# Minibinder variants against a Zunongwangia DUF5640 protein

The target was a DUF5640 domain-containing protein from Zunongwangia.

Target sequence: MKKLFFCLGILLFFLTTSCNSDDGYDADPDLETRRKWLVNENEWKFSGLNFIDVNESDPAIIANLEQQLKNSLEQNVYIFNEDGTGSLIARQNRYAFNFKVSETEITLTGGIQDVWNGYDIDNGALTFFTKGESYISGKNLSYAVRLTYK

Starting binder: SESKEFLKFMEEVIDDLDFFVDDAKKAAAVFNPDELIFELKEIKEQAEELKEEIEEFAEKNPDDEEEAEFLMDLAENVEYQAKKFLKKLKQ

The two are predicted to dock like this:
Amino acid sequence: MKKLFFCLGILLFFLTTSCNSDDGYDADPDLETRRKWLVNENEWKFSGLNFIDVNESDPAIIANLEQQLKNSLEQNVYIFNEDGTGSLIARQNRYAFNFKVSETEITLTGGIQDVWNGYDIDNGALTFFTKGESYISGKNLSYAVRLTYK
Amino acid sequence: SESKEFLKFMEEVIDDLDFFVDDAKKAAAVFNPDELIFELKEIKEQAEELKEEIEEFAEKNPDDEEEAEFLMDLAENVEYQAKKFLKKLKQ
């Protein structure tokens, strides 16, 4: 119940302030503007990651995990087109997809199937959360990570 | 040096296996399911073999132990990801 009231209050506030926002108020842009920012960037290149949670406390194992994730992601490039199509370029491979932008998620379908929860598009940066599992040094690791593309 | 050239080659091979598994998880719809299962089984076996080769190398080349240990961990995780994905595809 309380979550619905909070979300509804925020949504109504944004709807009532849909005019130009140069008054210094730090409001999230509407979906059409966020979609335009996504499309207007020629290429979204992997830029970095930050762990939100990892079920490990050994800094050396966490550093190993981080290095492996960066190694896997470092050459990824996303492209989003105005017509709702897009591409993932992963080294020499190209995978086509369609995308949709909602208030809380970016959804990729087609050649790529993925859901980007908690996304944000700000100042030329695209961020989103993802979860994963890895096996490092005899340990099963579970993590949540924020990825950044620029 | 010969030892650095060996590790660079191993890294390139392991990276190719890792990228295939990661790409397949994101883009499974573009793969034939039977071919994907076959390739993941091959990757699982290759990753295990590469880890063993790097372990043997590290025993003979202690100055390179840290880099070798990272590549062994990377190969072990590639094997893990392939095995886990195989389980998902067979359900």

All structures and binding effects described here were predicted by computation, not measured in a laboratory.

## Around target Tyr135 and Asn71

Glu76Leu replaced a glutamate in binder helix 3 that rested against target Tyr135. Introducing it brought a large decline in predicted binding, and it was dropped. The variant could not be placed reliably on the target, so its contacts offered no explanation.

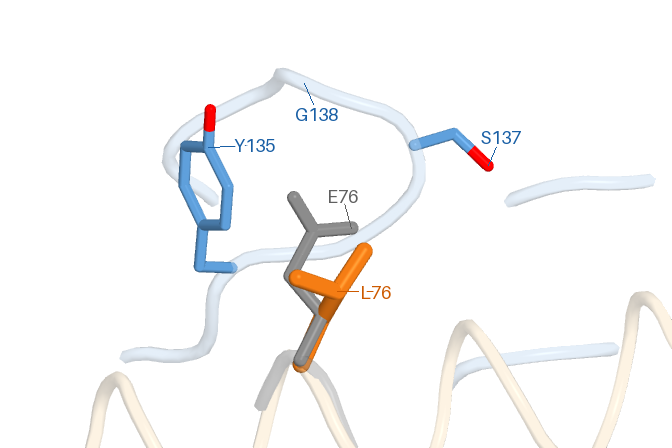
Glu76Leu laid onto the earlier pose near target Tyr135, with the old side chain gray, the new one orange and target residues blue. The close-ups each come from a single predicted structure, whose polar contacts are dashed; the description keeps to bonds found in a majority of the models.

Glu11Asp shortened a helix 1 residue that had no consistent target contact. Against the working design, still the starting sequence, predicted binding was worse. Asp11 only grazed target Asn71, but the pose moved and binder Ala27 left target Tyr95. Aspartate favors helices less than glutamate does, which may have contributed.

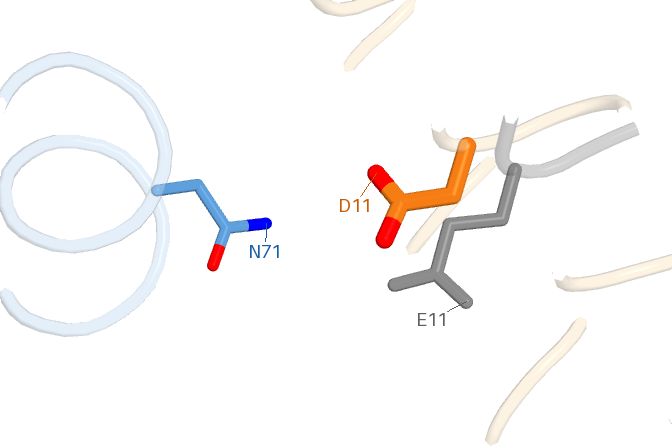
Glu11Asp beside target Asn71.

Tyr80Trp changed a helix 3 residue that hydrogen-bonded to target Glu133 and lay against Ser134 and Tyr135. According to the structural model, it increased binding, and it entered the working design. Trp80 gave up the hydrogen bond but covered all three target residues, suggesting that a broad ring mattered more here than a hydroxyl.

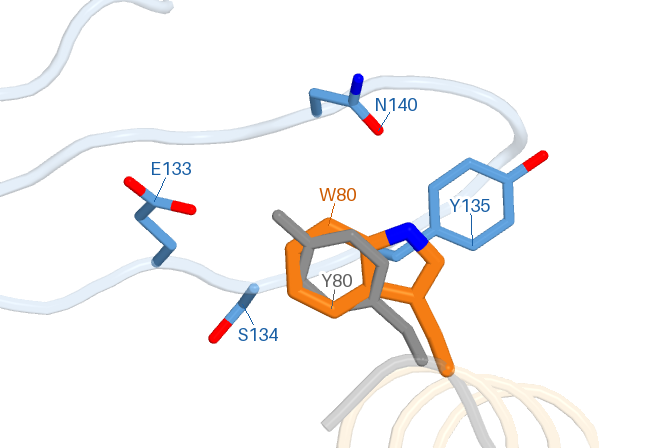
Tyr80Trp with target Glu133, Ser134, Tyr135 and Asn140.

## Helix 1 near target Gln113 and Tyr95

Lys26Leu altered a binder residue whose backbone hydrogen-bonded to that of target Gln113. The result was a large improvement in predicted binding, and Leu26 was kept. The backbone bond survived, while the salt bridge to target Arg91 passed from binder Asp16 to Asp23. Leucine probably suited the nearby target Tyr78, Leu88 and Ile112 better than a charged lysine, although no direct contact with them confirmed this.

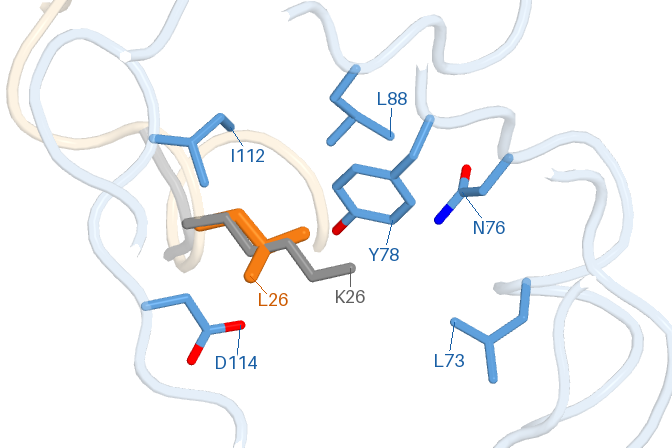
Lys26Leu near target Tyr78, Leu88, Ile112 and Asp114.

Ala29Pro replaced a helix 1 alanine that just brushed target Gly110 and Gln113. The variant was predicted to bind far worse than the working design and was discarded. Pro29 did pack against Gln113, but proline lacks a backbone amide hydrogen and probably distorted the helix.

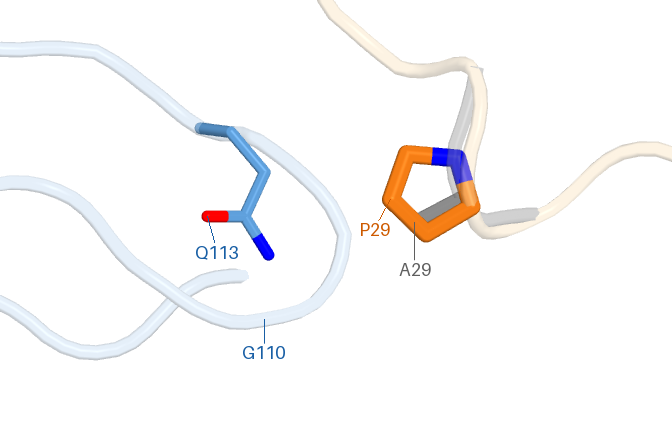
Ala29Pro beside target Gly110 and Gln113.

Asp23Glu lengthened a binder residue that formed a salt bridge with target Arg91, hydrogen-bonded to Asn93 and Tyr95, and leaned on Tyr95. In the model, binding was essentially unaffected, so Asp23 stayed. Glu23 kept both hydrogen bonds and reached target Ala90, while the Arg91 bridge returned to binder Asp16. Either acid seemed able to serve this polar patch.

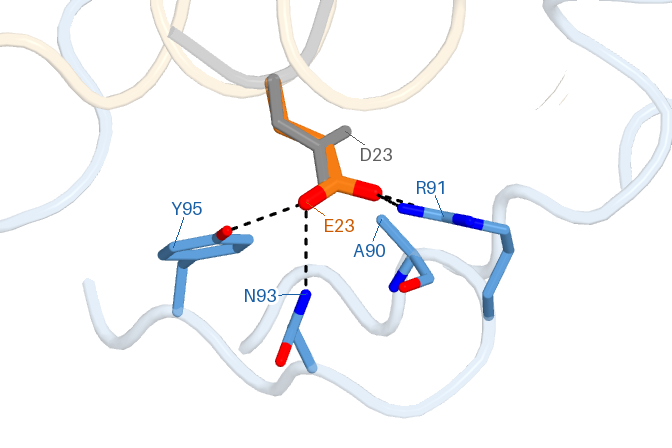
Asp23Glu with target Ala90, Arg91, Asn93 and Tyr95.

## Around target Gln68 and Arg91, and away from the interface

Asp15Tyr/Phe19Gln/Asn77Ser changed both contacting helices. Binder Asp15 had hydrogen-bonded to target Asn71, and Phe19 had rested on target Arg91. Binder Asn77 had packed against target Ser134 and bonded to Gln68 and the Tyr135 backbone. Together the replacements produced a steep decline in predicted binding, and none was kept. Tyr15 and Gln19 retained their partners, and Ser77 kept both bonds but lost Ser134. The Arg91 bridge again moved to binder Asp16. No single replacement could be blamed.

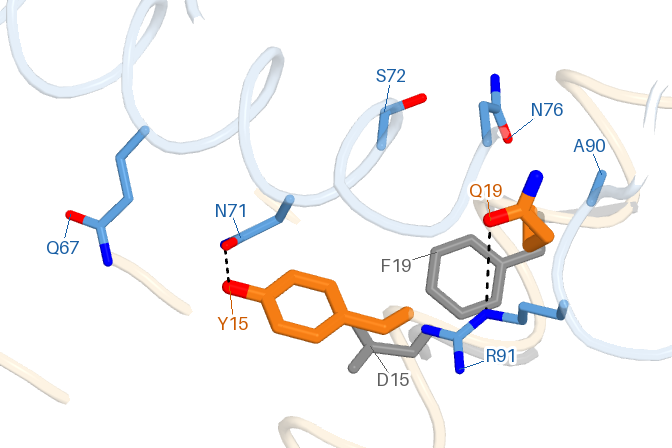
Phe19Gln and Asp15Tyr near target Asn71, Ser72 and Arg91.

Phe9Arg put a charge at a helix 1 position with no lasting target contact. The variant was predicted to be about equivalent to the working design and was not adopted. Arg9 also stayed clear of the target, which likely explained the indifference.

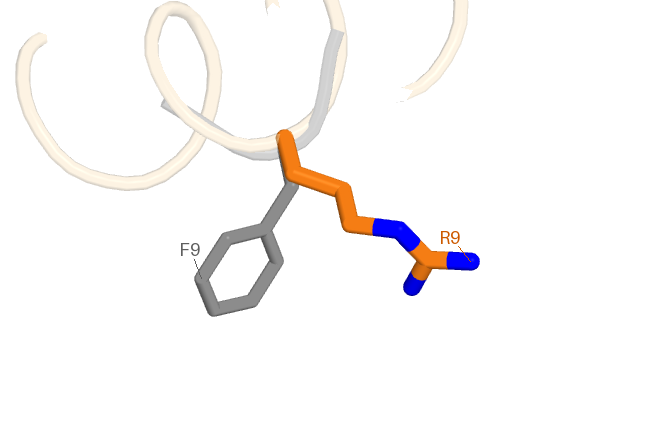
Phe9Arg, with no target residue close enough to be drawn.

Phe70Trp enlarged a helix 3 ring that lay across target Asn64, Gln67 and Gln68. The model showed little effect on binding, so Phe70 remained. Trp70 kept Asn64 and Gln67 but lost Gln68, and binder Asp18 gained a hydrogen bond to target Ser72. Either ring apparently covered these amide side chains adequately.

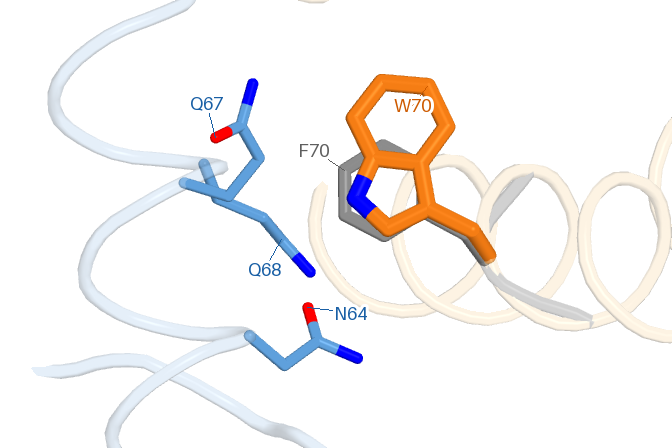
Phe70Trp with target Asn64, Gln67 and Gln68.

## Around target Tyr95 and Tyr135

Ala27Lys replaced a small helix 1 residue that sat against target Tyr95. Predicted binding fell sharply, and the variant was dropped. Lys27 found no stable partner, binder Asp23 lost its bonds to target Arg91 and Asn93, and binder Leu26 lost its backbone bond to Gln113. The long side chain probably did not fit where the helix approached the target so closely.

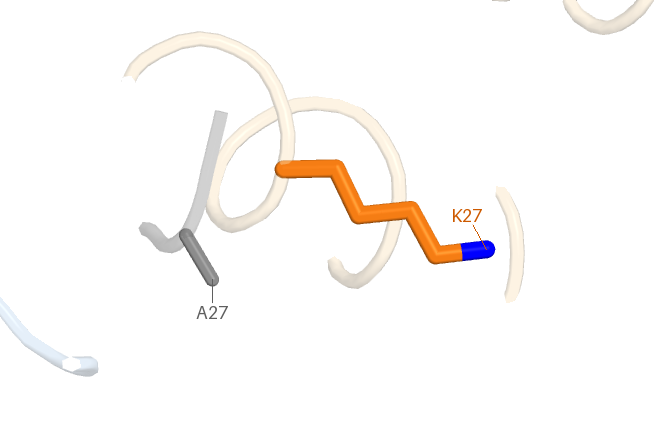
Ala27Lys, with the old binder laid onto the new pose and no target residue close enough to be drawn.

Glu76Ile put a branched hydrophobic residue in place of the binder glutamate lying on target Tyr135. Compared with the working design, predicted binding was worse, and Glu76 stayed. Ile76 still touched Tyr135, so lost packing was not an evident cause. Since leucine had also fared badly, the position may have favored a charged or polar tip.

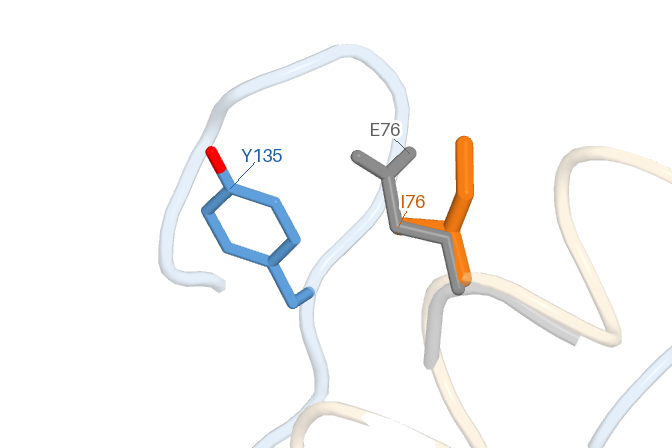
Glu76Ile beside target Tyr135.

Ala27Phe placed a ring where the binder's methyl group met target Tyr95. According to the model, it greatly decreased binding, and it was set aside. Phe27 packed against target Tyr95 and Gly111, but binder Val30 lost Tyr95, and binder Asp23 lost its bonds to Arg91 and Asn93. As with lysine, added bulk seemed to disrupt the neighboring contacts.

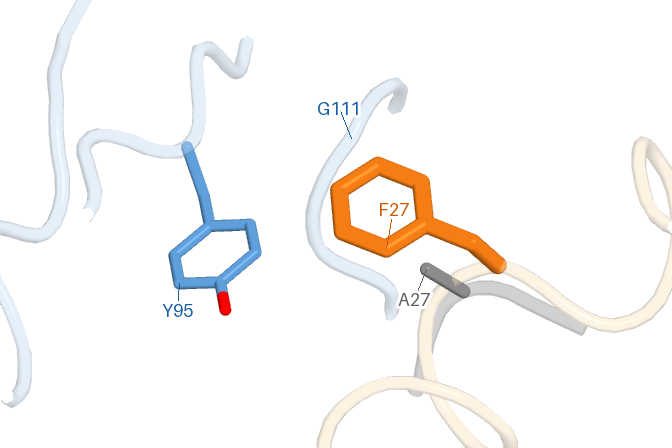
Ala27Phe with target Tyr95 and Gly111, the old binder laid onto the new pose.

## Around the target's helical face and Arg91

Phe70Thr removed the binder ring covering target Asn64, Gln67 and Gln68. This brought a large decline in predicted binding, and Phe70 was retained. Thr70 held none of those contacts. Given that tryptophan was tolerated, threonine was probably too small to reach the target helix.

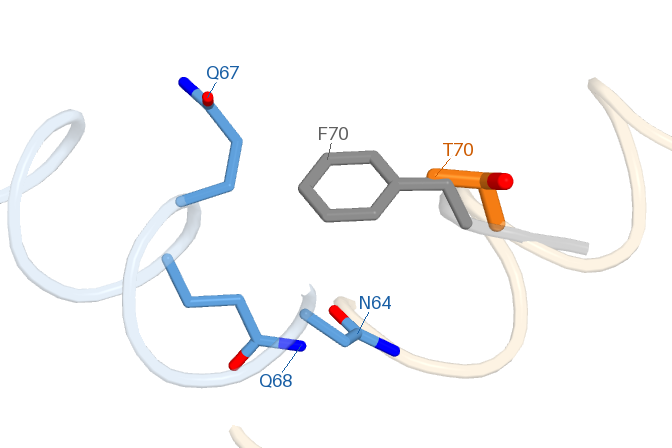
Phe70Thr near target Asn64, Gln67 and Gln68.

Phe19Trp enlarged the helix 1 ring resting on target Arg91. Predicted binding roughly matched that of the working design, which stayed unchanged. Trp19 kept Arg91 and added a hydrogen bond to the backbone of target Asn71, so an extra bond did not necessarily mean a better complex.

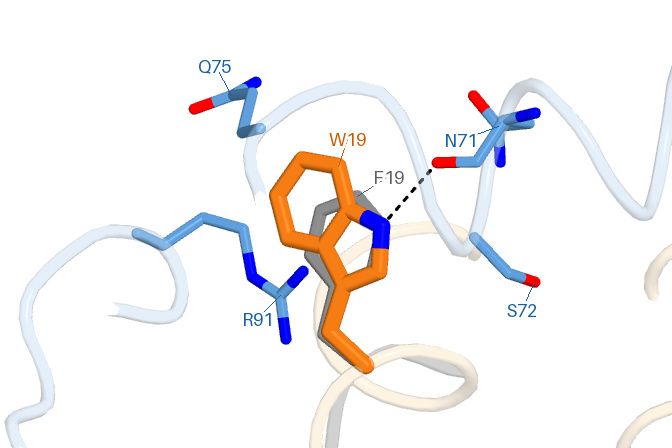
Phe19Trp with target Asn71, Ser72, Gln75 and Arg91.

Asp15Val/Phe19Ala/Asp23Glu changed three helix 1 residues. Binder Asp15 had bonded to target Asn71, Phe19 had lain on Arg91, and Asp23 had bonded to Arg91, Asn93 and Tyr95. In the model the combination increased binding, and it became the working design. Val15 only skimmed target Asn71 and Gln75, while Ala19 still touched Arg91. Glu23 kept the aspartate's bonds and added packing against target Ala90, and binder Asp16 now shared Arg91 with it. The smaller residue at 19 may have let both acids reach the arginine. Asp23Glu alone had been neutral, however, and the gain could not be assigned to one replacement.

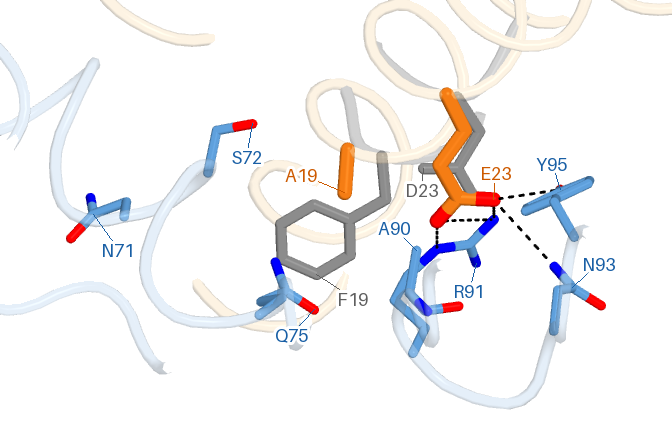
Asp23Glu and Phe19Ala near target Ala90, Arg91, Asn93 and Tyr95.

## The interface as a whole

The best design carried Asp15Val/Phe19Ala/Asp23Glu/Lys26Leu/Tyr80Trp. It was predicted to bind far better than the starting binder, with a confidently modelled interface.

Final binder: SESKEFLKFMEEVIVDLDAFVDEAKLAAAVFNPDELIFELKEIKEQAEELKEEIEEFAEKNPDDEEEAEFLMDLAENVEWQAKKFLKKLKQ

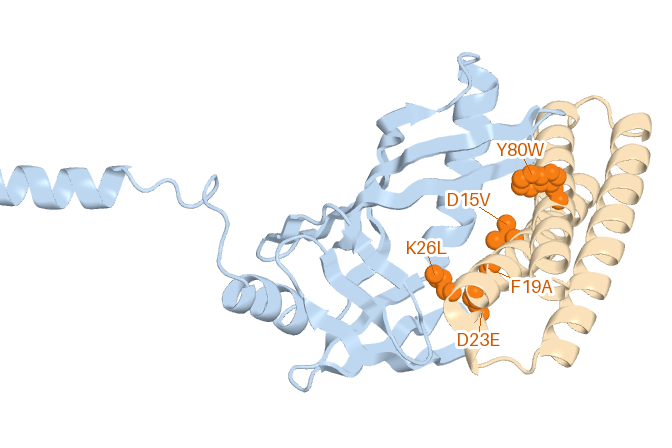
The final complex, with the target pale blue, the binder pale orange and side chains that differ from the start as orange spheres.

On binder helix 1, the predictions favored acids at 16 and 23 around target Arg91, with the one at 23 also bonding to Asn93 and Tyr95. They preferred leucine to lysine at 26 and a small alanine at 27, which packed against target Tyr95 alongside binder Val30. Position 19 did not need a ring when 15 and 23 changed with it.

On helix 3, they favored an aromatic residue at 70 over target Asn64 and Gln67, glutamate at 76 beside target Tyr135, and tryptophan at 80 across target Glu133 to Tyr135. Binder Asp73, Asn77, Gln81 and Lys84 supplied polar contacts, though none was tested alone.

The predictions argued against bulk at 27, proline at 29, a small residue at 70, aliphatic side chains at 76 and aspartate at 11.